User: How does a nanobody grip a site made mostly of loops, where greasy side chains lie among exposed backbone groups and arginines? My target is a hydrogenase maturation protease from Actinomycetota.

Target sequence: MTGEVLVGGIGLPWLRDLDFGTKFIERVENLPWPEGVLLEDLSYAAHRVLHRLQEIVPSKVVLVGAMPRDVDPPGTVRRYRLDLTPPPPEEVHDRLSESVGGIIDLDHTLAVVRYWQALPVDTTVIEVEPEDRAFGLGFSDPVEQAVEEVLRLVREEVGVTGVPG

Starting nanobody: QVQLQESGGGLVQAGGSLRLSCAASGNVFGIYVGGWYRQAPGKEREFVASILFNGYPNYADSVKGRFTISRDNAKNTVYLQMNSLKPEDTAVYYCAVAAYLRDDIYEPYLYWGQGTQVTVSS

Co-folded model of the target and the binder:
């Protein structure tokens, strides 16, 4: 039996709720997880995320982050299967040129890795609607309250059932 | 390393204006996010305003509409234009910058200025 499951966090450092992916991984990575589950902070340049995926070649990916969609209340958790249709090359170029130092948000990362077809068909995104996007550390109350639900959903995706722990 | 040079504070009458500047120098590749916090005597340091690498600003509710944050990427400098100043704005204003270094472009690092006194008299 082979094939690792990658749980990746994507966050924007120093931007409070927008750093959800990074801080979530930091908070939960030392909890017990099934063998073959990797939890990693992927909050770095999209080309490095691409290279990391090519190194691991995971059978399943779960991506966690905050992304403002502005249609739901703050703290809302959304889970969806990622559509792997590659974006047009012009969109990828535009997204890359928007980055500084190579740290990019969830949508930018998804565009790049979809273009290069680096993701397995079994790819799920779990995202949180942010409230506070200011310069600083720590989550707003609604996003802090979402951590438990995000953890539960991640455990479901990687095959942990029943009682946490 | 990175050095922050702050300027623009001082004494002003209520209703007046000041412009703060914060220039990052040294081994700076670029500013990821920059902004200001302020601290009045006996109070905790509070967020004032920030501006992201792509120009998106954020403001505390207490300053929204009166303060404008901006940046000049060529000079690695952030600016805070403070209009319609009130005595309640009196505080030490601290520039904060998270910046990428020329020899480590993968992780931004936080730097703080020494602080600039702003005093608004009635």
């Amino acid at each position: 039996m082979t094939g690792e499951v990658l749980v990746g966090g994507i966050g924007l450092p120093w931007l409070r709720d927008l750093d959800f992916g990074t801080k979530f991984i930091e908070r939960v990575e030392n909890l017990p997880w099934p063998e073959g589950v990797l939890l990693e902070d992927l909050s770095y340049a999209a080309h490095r995320v691409l290279h990391r995926l090519q190194e691991i070649v995971p059978s399943k990916v779960v991506l966690v982050g905050a992304m403002p969609r502005d249609v739901d209340p703050p703290g809302t958790v959304r889970r969806y299967r990622l559509d792997l249709t590659p974006p047009p090359p012009e969109e990828v170029h535009d997204r890359l040129s928007e980055s500084v130092g190579g740290i990019i948000d969830l949508d930018h990362t998804l565009a790049v890795v979809r273009y290069w077809q680096a993701l397995p068909v079994d790819t799920t995104v779990i995202e949180v609607e942010p409230e506070d996007r200011a310069f600083g550390l720590g989550f707003s109350d609604p996003v802090e309250q979402a951590v438990e639900e995000v953890l539960r959903l991640v455990r479901e995706e990687v095959g942990v059932t029943g009682v946490p722990g | 390393q990175v050095q922050l040079q702050e300027s623009g504070g001082g004494l002003v009458q209520a209703g007046g204006s000041l412009r703060l500047s914060c220039a990052a120098s040294g081994n700076v590749f670029g500013i990821y996010v920059g902004g200001w916090y302020r601290q009045a005597p006996g109070k905790e340091r509070e967020f004032v305003a920030s501006i992201l690498f792509n120009g998106y600003p954020n403001y505390a509710d207490s300053v929204k509409g009166r303060f404008t944050i901006s940046r000049d990427n060529a000079k690695n400098t952030v600016y805070l234009q403070m209009n319609s100043l009130k005595p309640e704005d009196t505080a030490v204003y601290y520039c904060a910058v998270a910046a990428y270094l020329r020899d480590d472009i993968y992780e931004p690092y936080l730097y703080w200025g020494q602080g600039t006194q702003v005093t608004v008299s009635s």

Model: It has to cover the nonpolar groups while giving the polar ones partners. In the starting model, the nanobody meets target loops around W14, G101 and F135, plus the target's helical R48. Numbering is sequential along each chain, with no antibody scheme. Every structure and effect on binding here is a computational prediction, not a measurement.

User: Binder A96 rests against target F135, and I105, also in CDR3, grazes target G101. Assess whether A96E/I105L damages binding.

Model: It does; predicted binding suffers badly, and no reliable complex emerges. A likely cause is forcing a larger, charged side chain against the phenyl ring, though I105L may contribute. The start remains the working design.

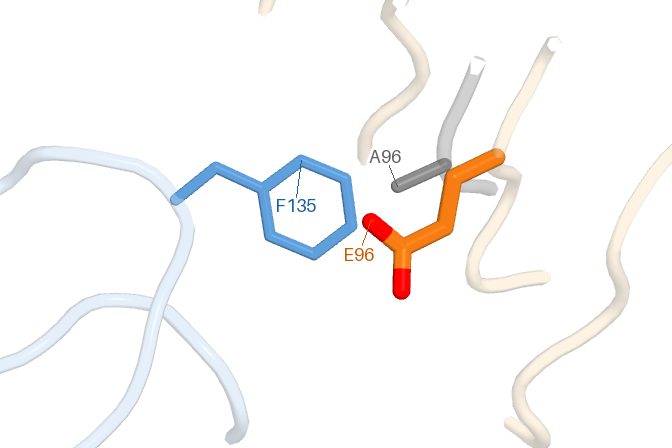
A96E beside target F135, with the old side chain gray, the new one orange and target residues blue. In every panel, a dashed line is a polar contact in that particular model; the description keeps to bonds found in a majority of the models.

User: CDR2's L52 touches target L15, and CDR3's Y106 lies against target R48. What happens if I introduce L52I/Y106E?

Model: Predicted binding increases, making this the working design. I52 keeps the L15 contact, while E106 stays against R48 and adds a salt bridge. Charge pairing plausibly explains the gain, although neither change is tested alone.

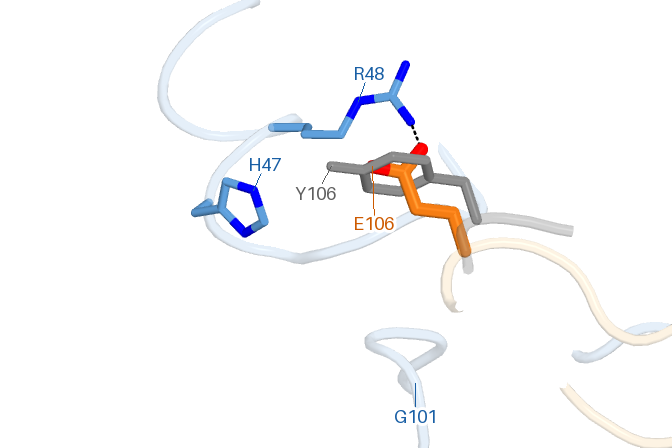
Y106E with target H47, R48 and G101.

User: Binder F53 only brushes target E98, while E106 holds that salt bridge. Does F53L/E106S improve recognition?

Model: No, predicted recognition worsens, so both are dropped. L53 meets target G101, and binder N54 reaches target I103. S106 hydrogen-bonds to target R48, but a neutral hydroxyl is probably a poor substitute for a carboxylate there.

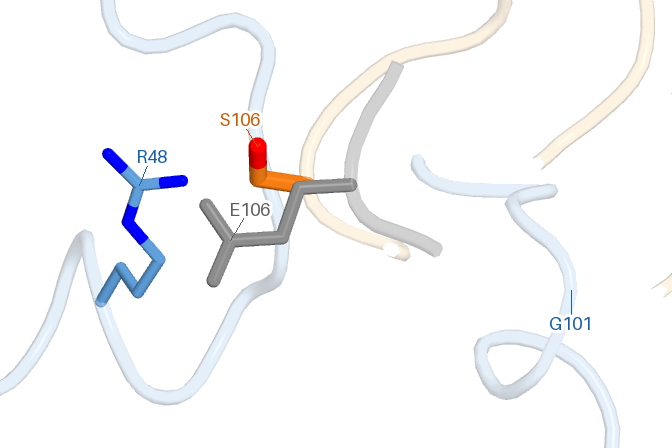
E106S with target R48 and G101.

User: Binder I52 contacts target L15, and CDR3's P108 sits on target P13. Claim: I52F/P108N binds better than the working design. Agree or disagree?

Model: Disagree; it is predicted to bind far worse, with no dependable placement on the target. The phenyl ring may crowd L15, or losing proline's rigidity may loosen CDR3.

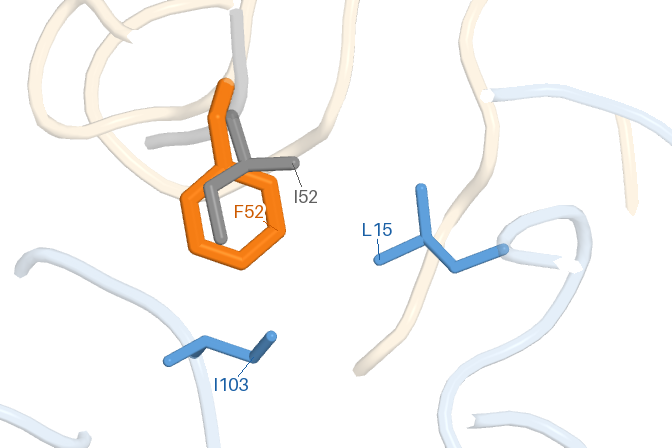
I52F with target L15 and I103.

User: In CDR3, A96 touches target F135 and Y100 touches target G101. How does A96L/Y100F stack up against the working design?

Model: Far behind it in the prediction. L96 still meets F135, F100 covers target V100, G101 and I103, and binder F53 reaches target S99, but E106 no longer nestles against target R48. Leucine's bulk might shift the binder, or the tyrosine hydroxyl might matter; the contacts alone don't explain so large a drop.

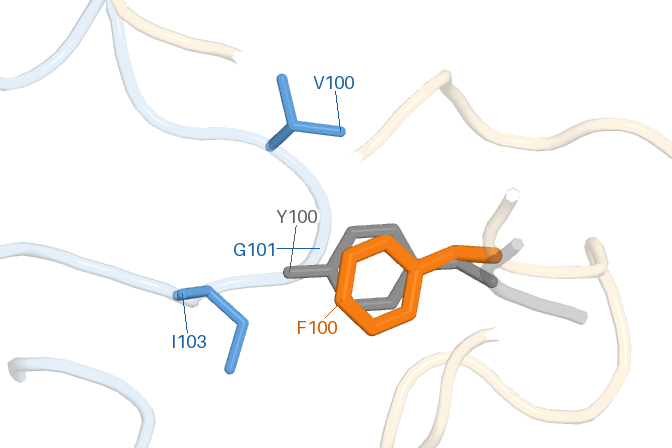
Y100F with target V100, G101 and I103.

User: CDR2's S50 touches target F135 and hydrogen-bonds to its backbone, while binder Y100 lies on target G101. Assess whether S50L/Y100V damages binding.

Model: It does; computed binding falls sharply, and the model cannot settle on a bound arrangement. Leucine's side chain cannot make serine's hydrogen bond, and valine lacks tyrosine's reach, so either could be responsible.

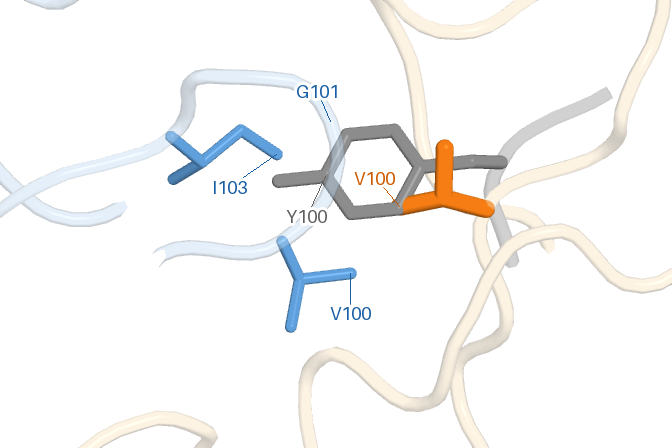
Y100V with target V100, G101 and I103.

User: CDR1's Y32 contacts target P13 and L15 and hydrogen-bonds to the P13 backbone. Binder I105 skims target G102. What happens with Y32F/I105P?

Model: Predicted binding decreases. F32 touches target L12, P13, L15 and I103 but loses the hydrogen bond, and P105 just grazes target G101. Wider nonpolar contact may not repay the lost bond, though proline could also distort CDR3.

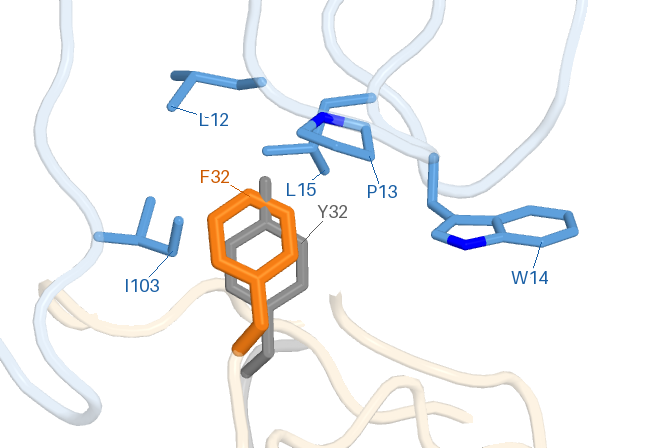
Y32F with target L12, P13, W14, L15 and I103.

User: CDR2's N58 meets target A134, and CDR3's L110 lies against target W14 and F135. Does N58Q/L110Y confer improved recognition?

Model: No, modelled recognition is much worse, with no trustworthy complex to inspect. Both side chains grow, which suggests limited room around these target residues.

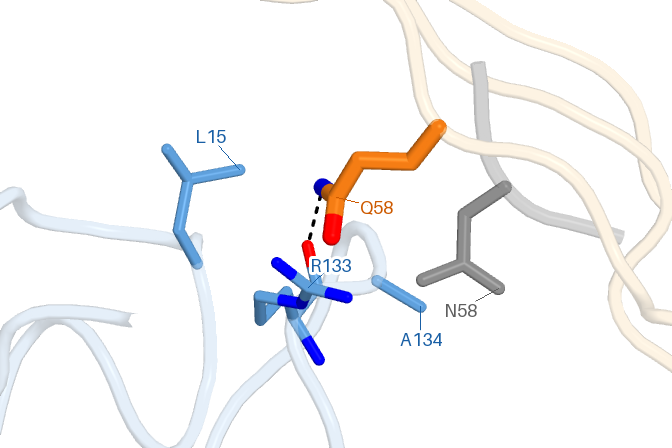
N58Q with target L15, R133 and A134.

User: Binder S50 bonds to the backbone of target F135, and Y100 covers target G101. Claim: S50F/Y100I is a better binder. Agree or disagree?

Model: Disagree; it is expected to bind far worse, and its position on the target is unresolved. As with leucine, phenylalanine at 50 trades a hydrogen bond for bulk. That may be the trouble, but both designs also remove Y100.

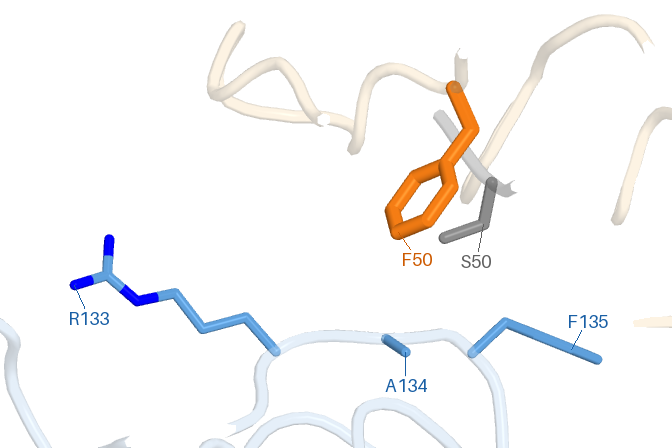
S50F with target R133, A134 and F135.

User: CDR1's F29 brushes target G101, and CDR3's E107 has no consistent partner. How does F29S/E107D compare with the working design?

Model: Roughly level in predicted binding, so it is not carried forward. Neither new residue holds on to the target, although the backbone of binder P108 gains a hydrogen bond to target W14. Both changed positions appear peripheral.

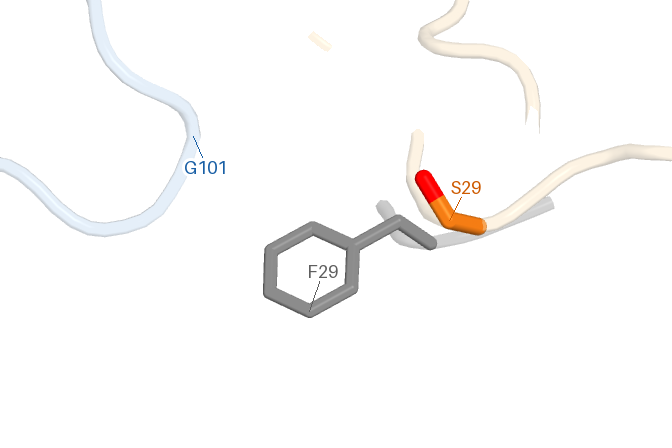
F29S with target G101.

User: CDR1's V33 touches both target L15 and F135, and binder Y100 rests on target G101. Assess whether V33I/Y100D damages binding.

Model: It does; predicted binding suffers greatly. I33 adds target W14 to its contacts, D100 still meets G101, and the P108 backbone bonds to W14, but binder Y32 loses L15. The extra carbon at 33 may displace its neighbor, and aspartate may be costly to strip of water beside a nonpolar loop.

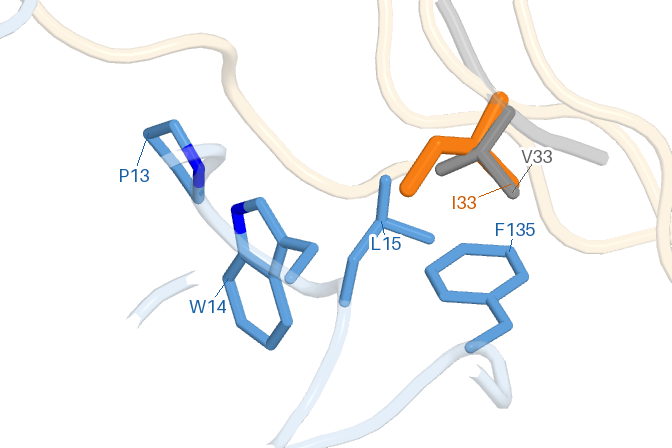
V33I with target P13, W14, L15 and F135.

User: In CDR2, I52 leans on target L15, while P57 makes no lasting target contact. Suppose I introduce I52D/P57R. What happens to binding?

Model: It increases in the prediction, and this becomes the working design. D52 still touches L15, and R57 finds no regular partner, so the contacts don't explain the gain. An effect on CDR2's shape or solvation is possible.

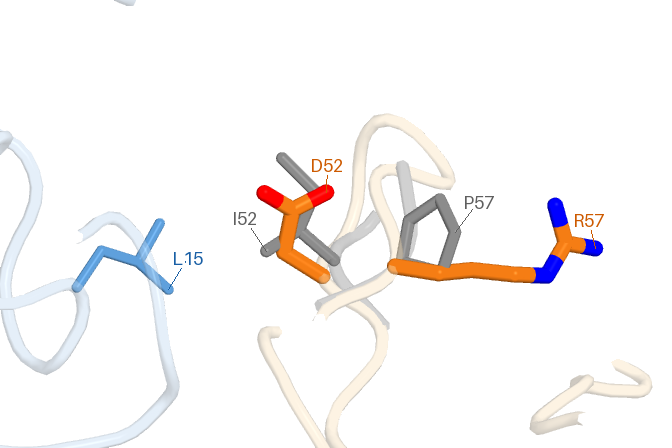
I52D/P57R with target L15.

User: Binder D52 sits against target L15. Binder N58 touches target A134 and now hydrogen-bonds to the backbone of target R133. Does D52Y/N58V improve recognition?

Model: No, computed recognition worsens. Y52 touches target L15 and L18 and bonds to the R133 backbone, V58 contacts R133 and A134, and binder Y56 also bonds to R133. However, binder S50 loses its hydrogen bond to the backbone of target F135. CDR2 may be shifting to make new contacts at the expense of a more useful one.

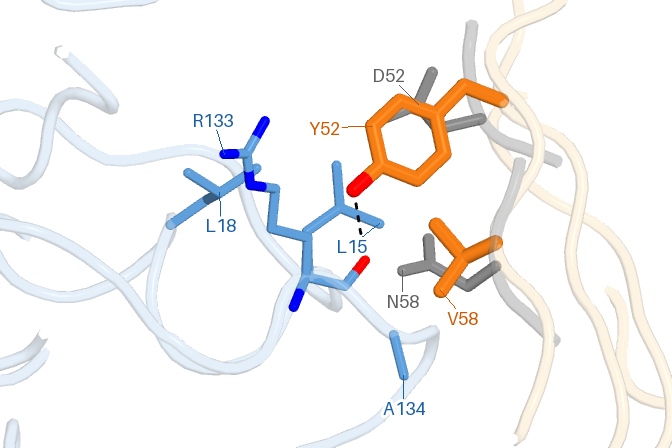
D52Y/N58V with target L15, L18, R133 and A134.

User: Binder V33 contacts target L15 and F135, and N58 engages target R133 and A134. Claim: V33L/N58D binds better. Agree or disagree?

Model: Disagree; predicted binding is far weaker. L33 and binder P108 both gain contact with target W14, but binder Y32 loses L15 and binder A98 loses F135. D58 bonds to the A134 backbone, yet lies near target D132. Repulsion between those carboxylates and crowding at 33 are both plausible, especially as the V33I design loses the same Y32 contact.

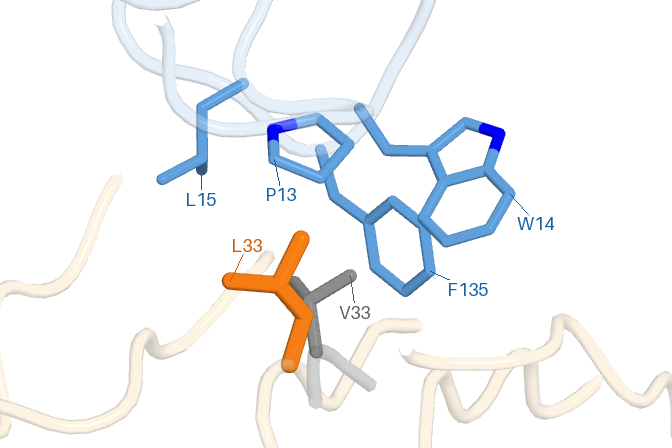
V33L with target P13, W14, L15 and F135.

User: Binder N58 bonds to target R133 and touches A134, while binder L110 contacts target W14 and F135. How does N58S/L110Q stack up?

Model: Ahead in predicted binding, so it becomes the working design. S58 keeps A134 without the R133 bond, and Q110 keeps both aromatic contacts. Target W14 gains a hydrogen bond from the P108 backbone and loses contact with binder Y32. A small residue may fit better at 58, and glutamine may cover the rings while offering a polar tip to water. The P108 bond alone is unlikely to explain it, since it also appears in designs that don't improve.

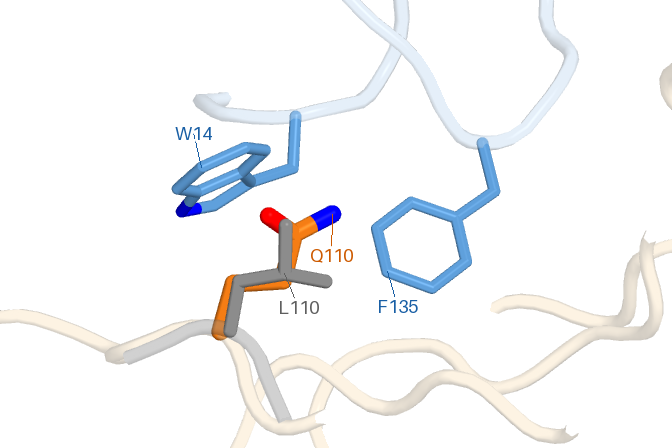
L110Q with target W14 and F135.

User: Binder A96 touches target F135. Binder P108 rests on target P13 and I103, with its backbone bonded to W14. Assess whether A96F/P108I damages binding.

Model: It does; modelled binding drops steeply. F96 still contacts F135, but I108 only skims P13 and W14, without the hydrogen bond, while binder F29 settles against target V100 and G101. Added bulk at 96 or the loss of proline probably reseats CDR3.

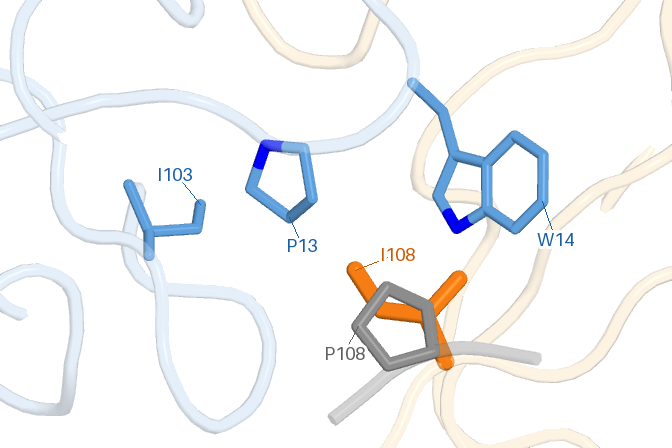
P108I with target P13, W14 and I103.

User: Which design is best overall?

Model: The one carrying L52D/P57R/N58S/Y106E/L110Q relative to the start. It is predicted to bind far better than the starting nanobody, and its interface is modelled with confidence.

Final sequence: QVQLQESGGGLVQAGGSLRLSCAASGNVFGIYVGGWYRQAPGKEREFVASIDFNGYRSYADSVKGRFTISRDNAKNTVYLQMNSLKPEDTAVYYCAVAAYLRDDIEEPYQYWGQGTQVTVSS

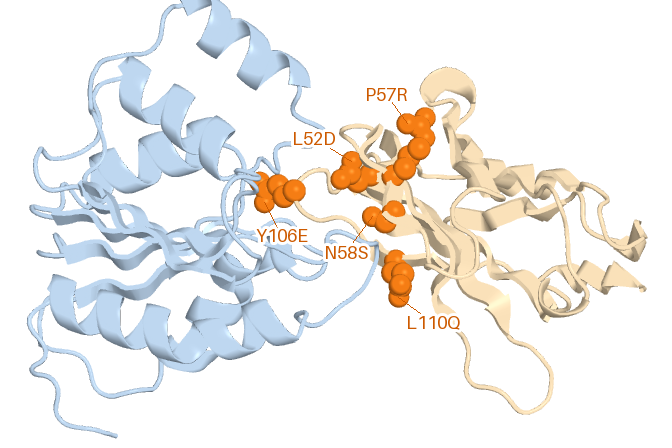
The whole final complex, with the target pale blue, the binder pale orange and side chains that differ from the start as orange spheres.

User: What does this target want from a binder?

Model: The predictions favor a close fit around target F135, built from the binder's compact V33, S50, A96 and A98, with Y37 and S50 hydrogen-bonding to the target backbone. Binder Q110 covers target W14 and F135, while F47 and a small, neutral S58 meet target A134.

Elsewhere, they favor binder tyrosines at 32 and 100, bonded to the backbones of target P13 and V100 respectively, proline at 108 against the target's P13 and W14, and a carboxylate at 106 facing target R48. Binder D52 and R57 are favored together, for unclear reasons.

They argue against larger residues at binder positions 33, 50 and 96, aromatic rings at 52 and 110, a negative charge at 58, and replacing Y32, Y100, E106 or P108. Because every design changes a pair of residues, each single-position preference remains an inference.